# Mutational analysis of a minibinder against FliW

The target is the flagellar assembly factor FliW from Paenibacillus.

Target sequence: MEVKSSRLGILQVKEEDIITFQNGILGFPESKEYVWVHSIEPDLPIECLQCTIDEQFSFMIVDPFLFAPEYVFDLSEGIKQSLEITSKNHVIVRVILTARPDNRTTLNLRAPLIMNVNNNRATQIILDGPQYQLQYPIGRG

Starting binder sequence: NKKVTKKDVKEFDKKMEKREKELIKEMKEKGFSEEEIKKVAQKMNLAFIIFGALVKNADSDEGIEKAMKMLANHMNYLQKKVDNGQFN

Predicted complex (target, then binder):
Amino acid sequence: MEVKSSRLGILQVKEEDIITFQNGILGFPESKEYVWVHSIEPDLPIECLQCTIDEQFSFMIVDPFLFAPEYVFDLSEGIKQSLEITSKNHVIVRVILTARPDNRTTLNLRAPLIMNVNNNRATQIILDGPQYQLQYPIGRG
Amino acid sequence: NKKVTKKDVKEFDKKMEKREKELIKEMKEKGFSEEEIKKVAQKMNLAFIIFGALVKNADSDEGIEKAMKMLANHMNYLQKKVDNGQFN
């Protein structure tokens, strides 16, 4: 199938490439289906979630452990059940990366994306605690 | 096995920053639009941010070398796109 992206052009996708966010992503609850694009810039570890129904709607995502190796949290049993998680090997964690007009770049470490790669179900969760920043700064030095 | 020193990383970073500035200057001279130049600048800035984080968090010289290669390859890629006029 074809998915249009203002960021990436026309994507040729298989059904297995589509990730479903059961409750959407915060701020966008109606947009539940995304194409997970694993490389959007050559050699950079930056991925993209492209909404399947709105070509203007996408998120840059990264592995948060590349930037914050101490990043840690527990998944509730409710989340594990809703995603049908039976093994840690099935779980992938990503966070939204935002590049802002003032050259600030931040990671949303408070609301990670939890993805089950066996069934392509995902959810965004909200972490409690002052250590989990919505706009965790990353910079050139 | 050659080891990567902090001095080596500093010199590499300085070289890449010079390339960043020269690429933007070249785009202006070639008449790229402000939107095109802004997009390339944002891509380079993000690559430098990722490079800095990977170097900071590396637990080995191999990790540092991989980060340096990543940044150099990305700069080479953007340079080729500008050289060939294939932006847009």
């Amino acid at each position: 199938m074809e998915v249009k992206s203002s960021r990436l052009g026309i994507l040729q996708v298989k059904e297995e490439d589509i990730i479903t966010f059961q409750n959407g992503i915060l701020g966008f609850p109606e947009s539940k289906e995304y194409v997970w694009v694993h490389s959007i810039e050559p050699d950079l570890p930056i991925e993209c979630l492209q909404c399947t129904i709105d070509e203007q709607f996408s998120f840059m995502i990264v592995d948060p452990f590349l930037f914050a190796p101490e990043y840690v949290f527990d998944l509730s049993e409710g989340i594990k059940q809703s995603l049908e998680i039976t093994s840690k090997n099935h779980v992938i964690v990503r966070v939204i990366l935002t590049a802002r007009p003032d050259n600030r770049t931040t990671l949303n470490l408070r609301a990670p994306l939890i993805m089950n790669v066996n069934n392509n179900r995902a959810t965004q969760i909200i972490l409690d605690g002052p250590q989990y920043q919505l706009q965790y700064p990353i910079g050139r030095g | 096995n050659k080891k990567v020193t902090k001095k080596d990383v500093k010199e590499f970073d300085k070289k890449m920053e010079k390339r960043e500035k020269e690429l933007i200057k070249e785009m202006k001279e070639k008449g790229f639009s402000e939107e095109e130049i802004k997009k390339v600048a944002q891509k380079m800035n993000l690559a430098f941010i990722i490079f800095g984080a990977l170097v900071k968090n590396a637990d080995s010289d191999e990790g540092i070398e991989k980060a340096m290669k990543m940044l150099a390859n990305h700069m080479n890629y953007l340079q080729k796109k500008v050289d060939n006029g294939q932006f847009n």

All structures, and every gain, loss or lack of effect described here, are computed rather than measured.

## Phe48 to Tyr and Ile49 to Trp

In the binder's second helix, Phe48 rests against target Arg140, and Ile49 against target Thr105, Ile138, Gly139 and Arg140. Enlarging both is predicted to be very harmful. No reliable binding arrangement emerges, perhaps because tryptophan is too bulky for the space isoleucine fills.

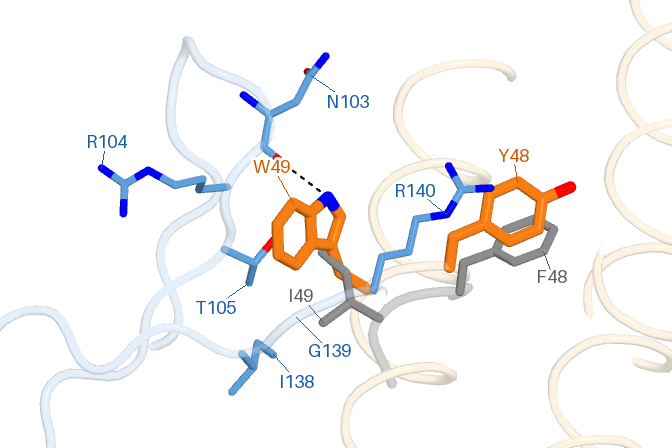
Ile49 to Trp and Phe48 to Tyr near target Thr105, Ile138 and Arg140, with old side chains gray, new ones orange and target residues blue. Here and below, any dashes link polar atoms that lie close in one sampled model; the text goes by what most predictions agree on, which may be fewer bonds.

## Lys43 to Pro and Leu46 to Ser

On the same helix, Lys43 forms a salt bridge with target Glu41, while Leu46 contacts target Ile46 and Leu97. The design ranks lower. Proline still touches Glu41 but cannot pair with its charge, and serine only grazes Ile46. Lost hydrophobic packing or proline's strain on the helix could also contribute.

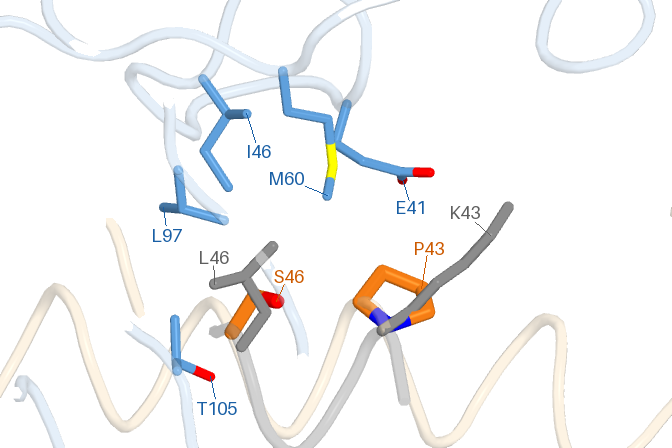
Leu46 to Ser and Lys43 to Pro, with target Glu41, Ile46 and Leu97.

## Met70 to His and His74 to Phe

In the third helix, Met70 lies against target Asp43 and Leu44. Binder His74 touches target Glu41 and Leu44 and hydrogen-bonds to the Pro42 backbone. The mutations are predicted to be harmless, though no improvement. His70 bonds to Asp43, and Phe74 keeps the packing without the backbone bond, so the changes may offset each other.

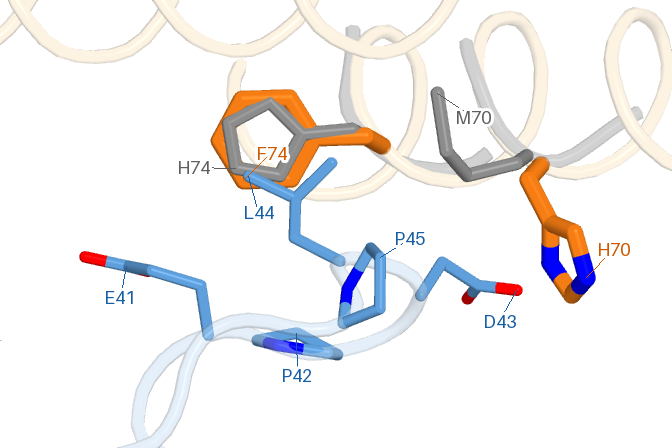
His74 to Phe and Met70 to His beside target residues Glu41 to Pro45.

## Asn45 to Arg and Ala47 to Leu

Binder Asn45 hydrogen-bonds to target Arg140, and Ala47, also on the second helix, sits against target Leu44. The result is a large predicted loss, with no dependable model of the complex. Arginine might repel Arg140, or leucine might crowd Leu44.

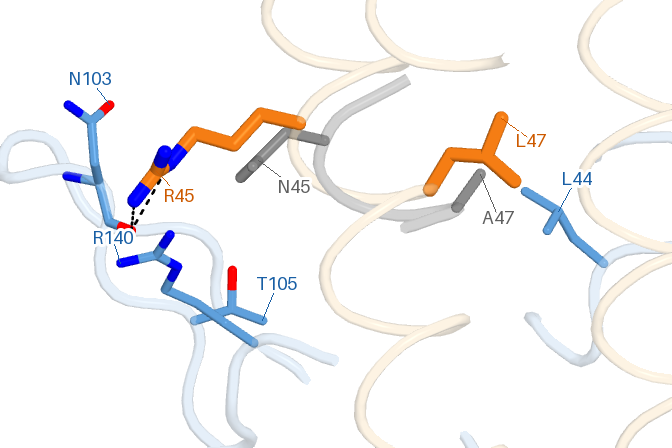
Asn45 to Arg and Ala47 to Leu, with target Leu44 and Arg140.

## Phe48 to Asp and Ile50 to Tyr

Binder Phe48 contacts target Arg140, while Ile50 nestles among target Pro45, Ile46 and Phe67. By the model, this design is less likely to bind. Asp48 forms a salt bridge with Arg140, and Tyr50 bonds to the Pro45 backbone and reaches target Val62 and Leu66. Other contacts appear too, but binder Glu20 loses its salt bridge and His74 its backbone bond, suggesting a costly rearrangement.

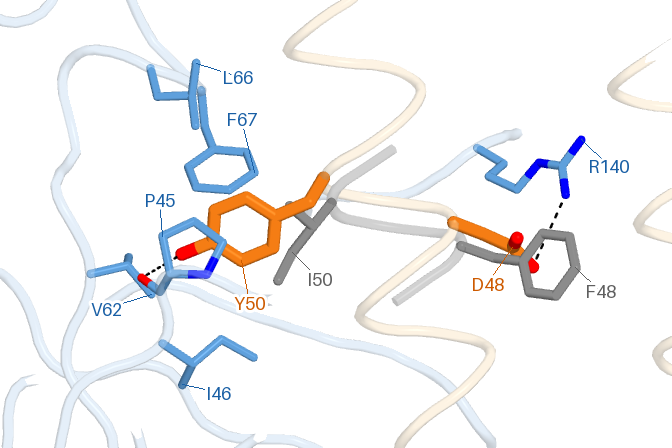
Ile50 to Tyr and Phe48 to Asp, with target Pro45, Ile46, Phe67 and Arg140.

## Glu20 to Leu and Asn45 to Gly

Both binder residues engage target Arg140: Glu20 by a salt bridge from the first helix, Asn45 by a hydrogen bond. Binding is predicted to weaken. Neither replacement keeps a steady target contact, so Arg140 loses two polar partners, and glycine may also loosen the helix.

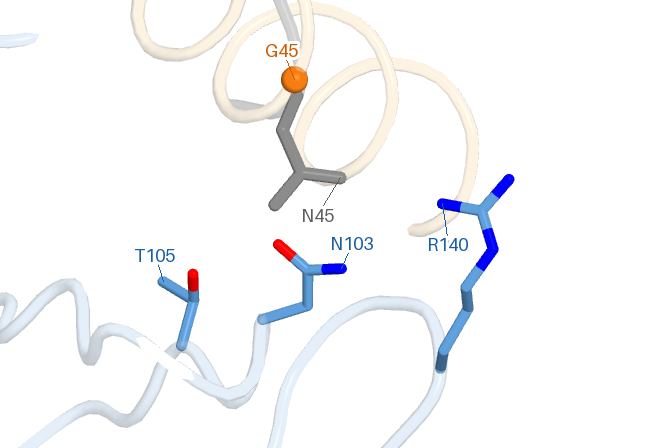
Asn45 to Gly near target Asn103, Thr105 and Arg140.

## Gly52 to Lys and His74 to Tyr

Gly52, in the binder's second helix, has no lasting target contact, whereas His74 meets target Glu41, Pro42 and Leu44. The pair yields a predicted gain and becomes the baseline, the design on which further mutations build. Lys52 lies along target Arg140, while Tyr74 bonds to Glu41 and packs against all three earlier partners. Added contact may explain this, as may replacing a flexible glycine within a helix.

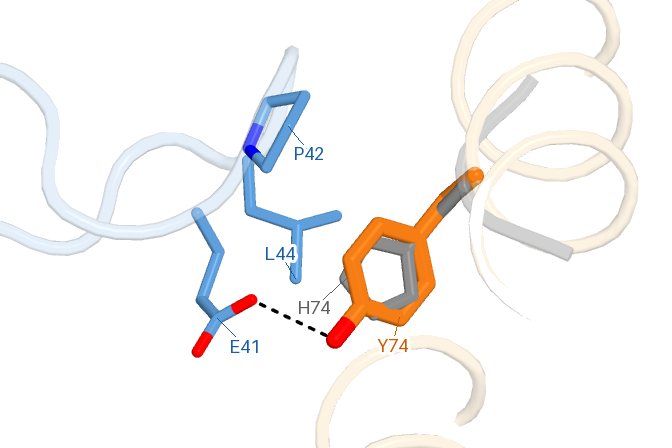
His74 to Tyr, with target Glu41, Pro42 and Leu44.

## Gln42 to Thr and Tyr74 to Phe

Gln42, on the binder's second helix, makes no consistent target contact, while Tyr74 bonds to target Glu41 and covers Pro42 and Leu44. The ranking is essentially unchanged, and the baseline stays. Thr42 brushes target Ala99, and Phe74 retains packing against Glu41 and Leu44. The tyrosine's hydrogen bond therefore seems dispensable.

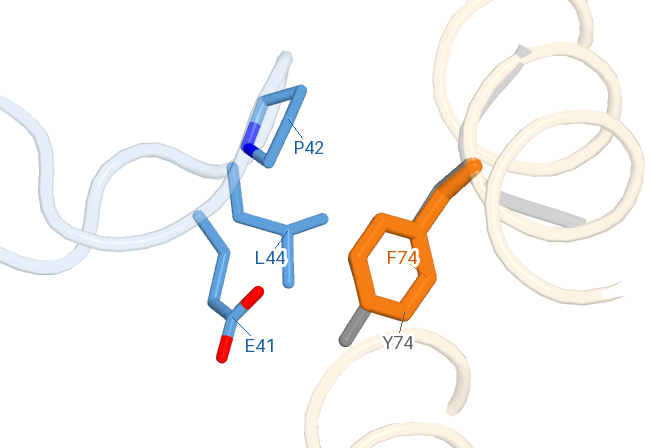
Tyr74 to Phe beside target Glu41, Pro42 and Leu44.

## Lys38 to Gln and Leu54 to Tyr

Along the binder's second helix, Lys38 has no steady partner and Leu54 touches target Leu66. This design is predicted to bind more tightly and becomes the new baseline. Gln38 meets target Pro101, and Tyr54 spans target Pro45 and Leu66. Binder Asn45, Ile49 and Ile50 also gain contacts, although Asn57 leaves target Pro69. Broader coverage of nonpolar surface is a plausible cause, but neither mutation is tested alone.

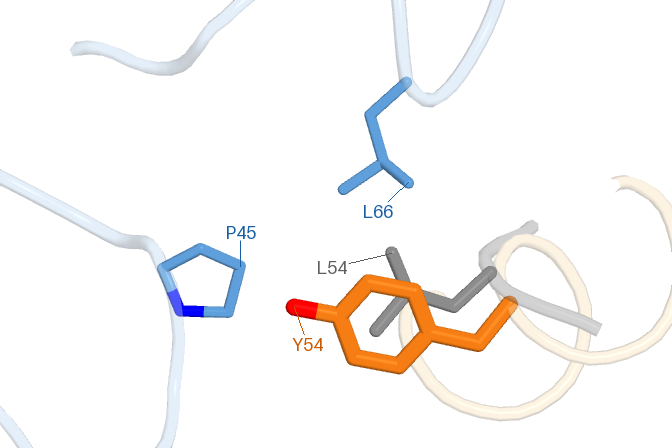
Leu54 to Tyr, with target Pro45 and Leu66.

## Ala47 to Ile and Asn57 to Tyr

Binder Ala47 abuts target Leu44, and Asn57, further along the helix, bonds to the backbone of target Leu66. The design ranks far lower. Ile47 still touches Leu44, and Tyr57 trades the bond for packing against target Phe67 and Pro69. Binder Ile50 loses target Leu44 and Ala53 loses Leu66, as though added bulk displaces the helix.

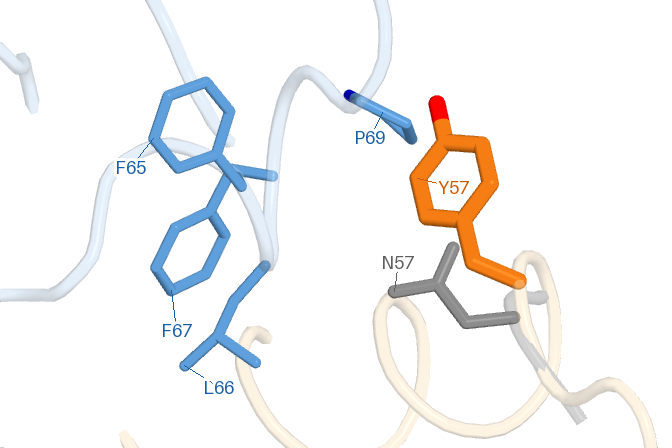
Asn57 to Tyr near target Leu66, Phe67 and Pro69.

## Leu46 to Ala and Ala47 to Glu

Binder Leu46 fits against target Ile46 and Leu97, and its neighbor Ala47 against target Leu44. The model finds binding much less likely. The binder adopts a different position, with Ala46 against target Phe28 and Phe57 and Glu47 lacking any stable contact. Shrinking a hydrophobic anchor while placing a charge beside Leu44 probably undermines the original fit.

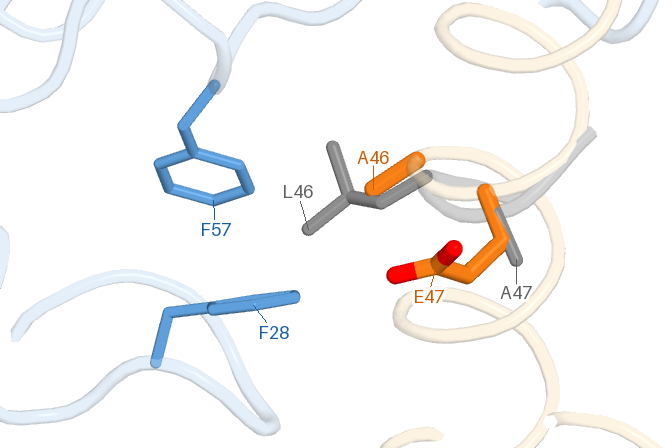
Leu46 to Ala and Ala47 to Glu, with the old binder laid onto the new pose near target Phe28 and Phe57.

## Gln42 to Ile and Ala47 to Gln

In the baseline, binder Gln42 skims target Ala99, Arg100 and Asn103, while Ala47 contacts target Leu44. A large predicted loss follows. Ile42 remains peripheral, and Gln47 keeps Leu44 and bonds to the backbone of target Asp43. However, binder Tyr74 loses its Glu41 bond and Leu44 contact. All four larger replacements for Ala47 accompany large losses, suggesting limited room, though each comes with another mutation.

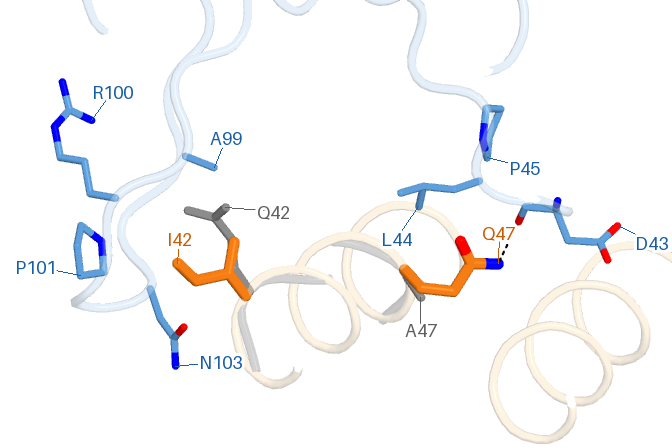
Gln42 to Ile and Ala47 to Gln, with target Asp43, Leu44, Ala99 and Arg100.

## Glu17 to Asn and Gln42 to Leu

Glu17, on the binder's first helix, forms a salt bridge with target Arg140, while Gln42 only fringes the interface. The predicted effect is neutral, and the baseline stands. Asn17 hydrogen-bonds to Arg140, which may substitute for the charge pair. Leu42 makes only glancing contacts, and binder Asn45 loses its bond to target Asn103.

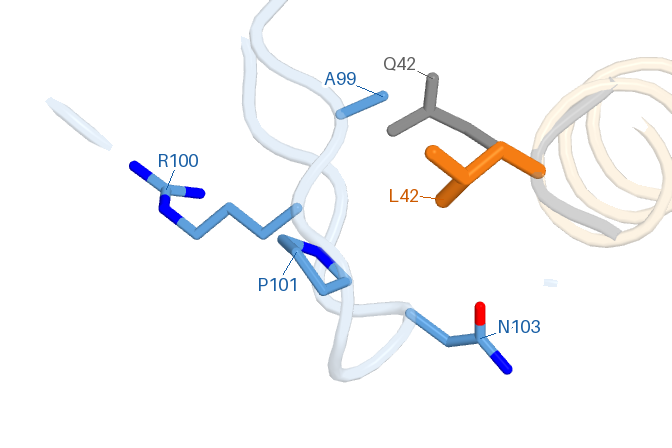
Gln42 to Leu near target Arg100, Pro101 and Asn103.

## Asn57 to Lys and Val82 to Ile

Binder Asn57 bonds to the backbone of target Leu66, whereas Val82, in the third helix, has no regular target contact. This design ranks about level with the baseline, which is retained. Lys57 only grazes target Phe65 and Leu66, and Ile82 finds no partner, implying that the backbone bond contributes little.

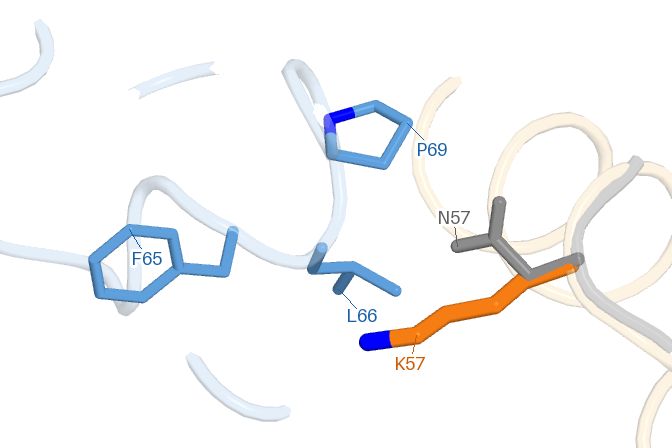
Asn57 to Lys beside target Phe65, Leu66 and Pro69.

## Asn45 to Gln and Ile49 to Tyr

Binder Asn45 bonds to the backbone of target Asn103, and Ile49 contacts target Phe67, Thr105 and Ile138 through Arg140. Binding is predicted to be much weaker. Tyr49 takes over the backbone bond as Gln45 withdraws, but loses Phe67 and Arg140. Binder Glu20, Phe48 and Lys52 also lose Arg140. As with tryptophan, a large ring at position 49 may disrupt this region.

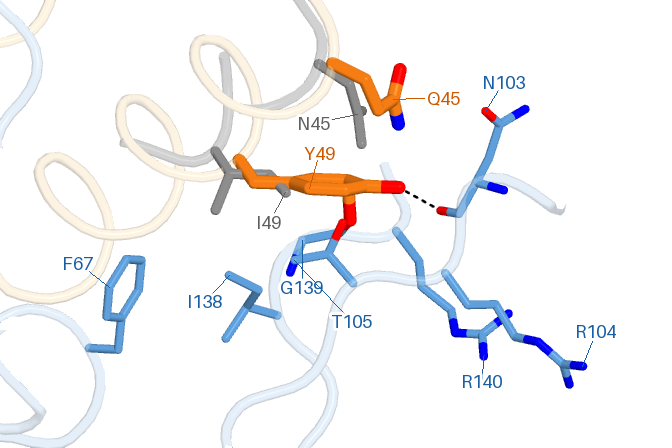
Ile49 to Tyr and Asn45 to Gln, with target Phe67, Asn103, Thr105 and Arg140.

## Tyr54 to Asn and Tyr77 to Trp

Binder Tyr54 covers target Pro45 and Leu66, while Tyr77, in the third helix, rests on target Pro42. Together the mutations are predicted to be strongly harmful. Trp77 keeps Pro42, which binder Tyr74 now also touches, but Asn54 scarcely reaches Leu66. Lost packing at position 54 is the likelier cause, although tryptophan may contribute.

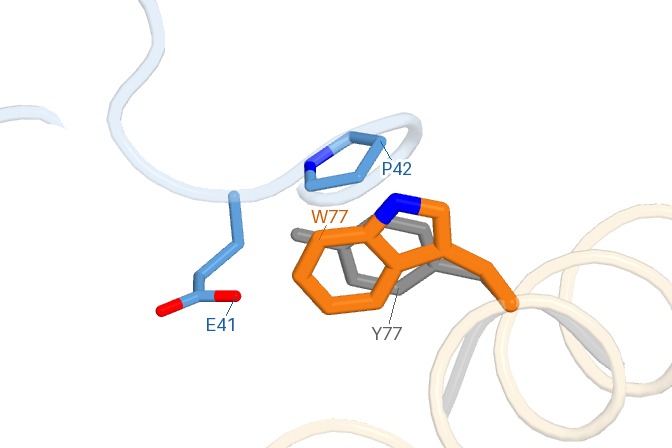
Tyr77 to Trp, with target Glu41 and Pro42.

## The final design and the preferences of FliW

The best design carries Lys38 to Gln, Gly52 to Lys, Leu54 to Tyr and His74 to Tyr. It ranks far above the starting binder, and its interface is confidently predicted.

Final binder sequence: NKKVTKKDVKEFDKKMEKREKELIKEMKEKGFSEEEIQKVAQKMNLAFIIFKAYVKNADSDEGIEKAMKMLANYMNYLQKKVDNGQFN

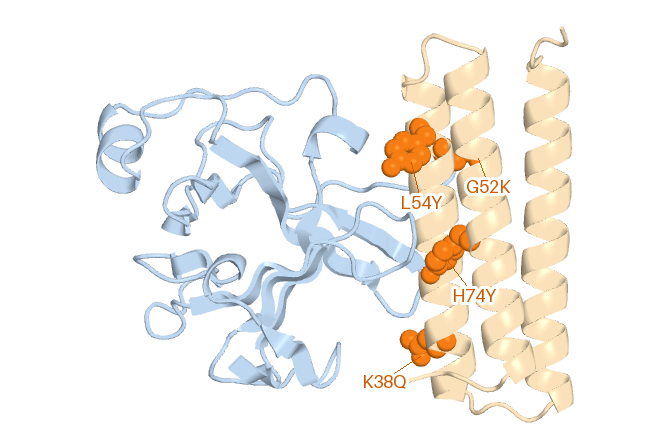
The final complex, with the target pale blue, the binder pale orange and the mutated side chains as orange spheres.

Because mutations come in pairs, individual preferences remain inferences. The predictions favor a hydrophobic face on the binder's second helix: Leu46 against target Ile46 and Leu97, Ile49 and Ile50 around target Phe67, a small Ala47 against target Leu44, and Tyr54 across target Pro45 and Leu66.

Around this core, they favor polar partners for target Arg140 at binder positions 17 and 20, with Phe48 and Lys52 packed alongside. Binder Lys43 pairs with target Glu41, Asn45 with target Asn103, and Gln38 with target Pro101, while aromatic rings at binder positions 74 and 77 cover the target's Glu41 to Leu44 loop. Binder positions 42, 57 and 82 tolerate some variation. The predictions argue against enlarging Ala47, placing large rings at positions 49 or 50, shrinking Leu46 or Tyr54, and putting proline or glycine within the second helix.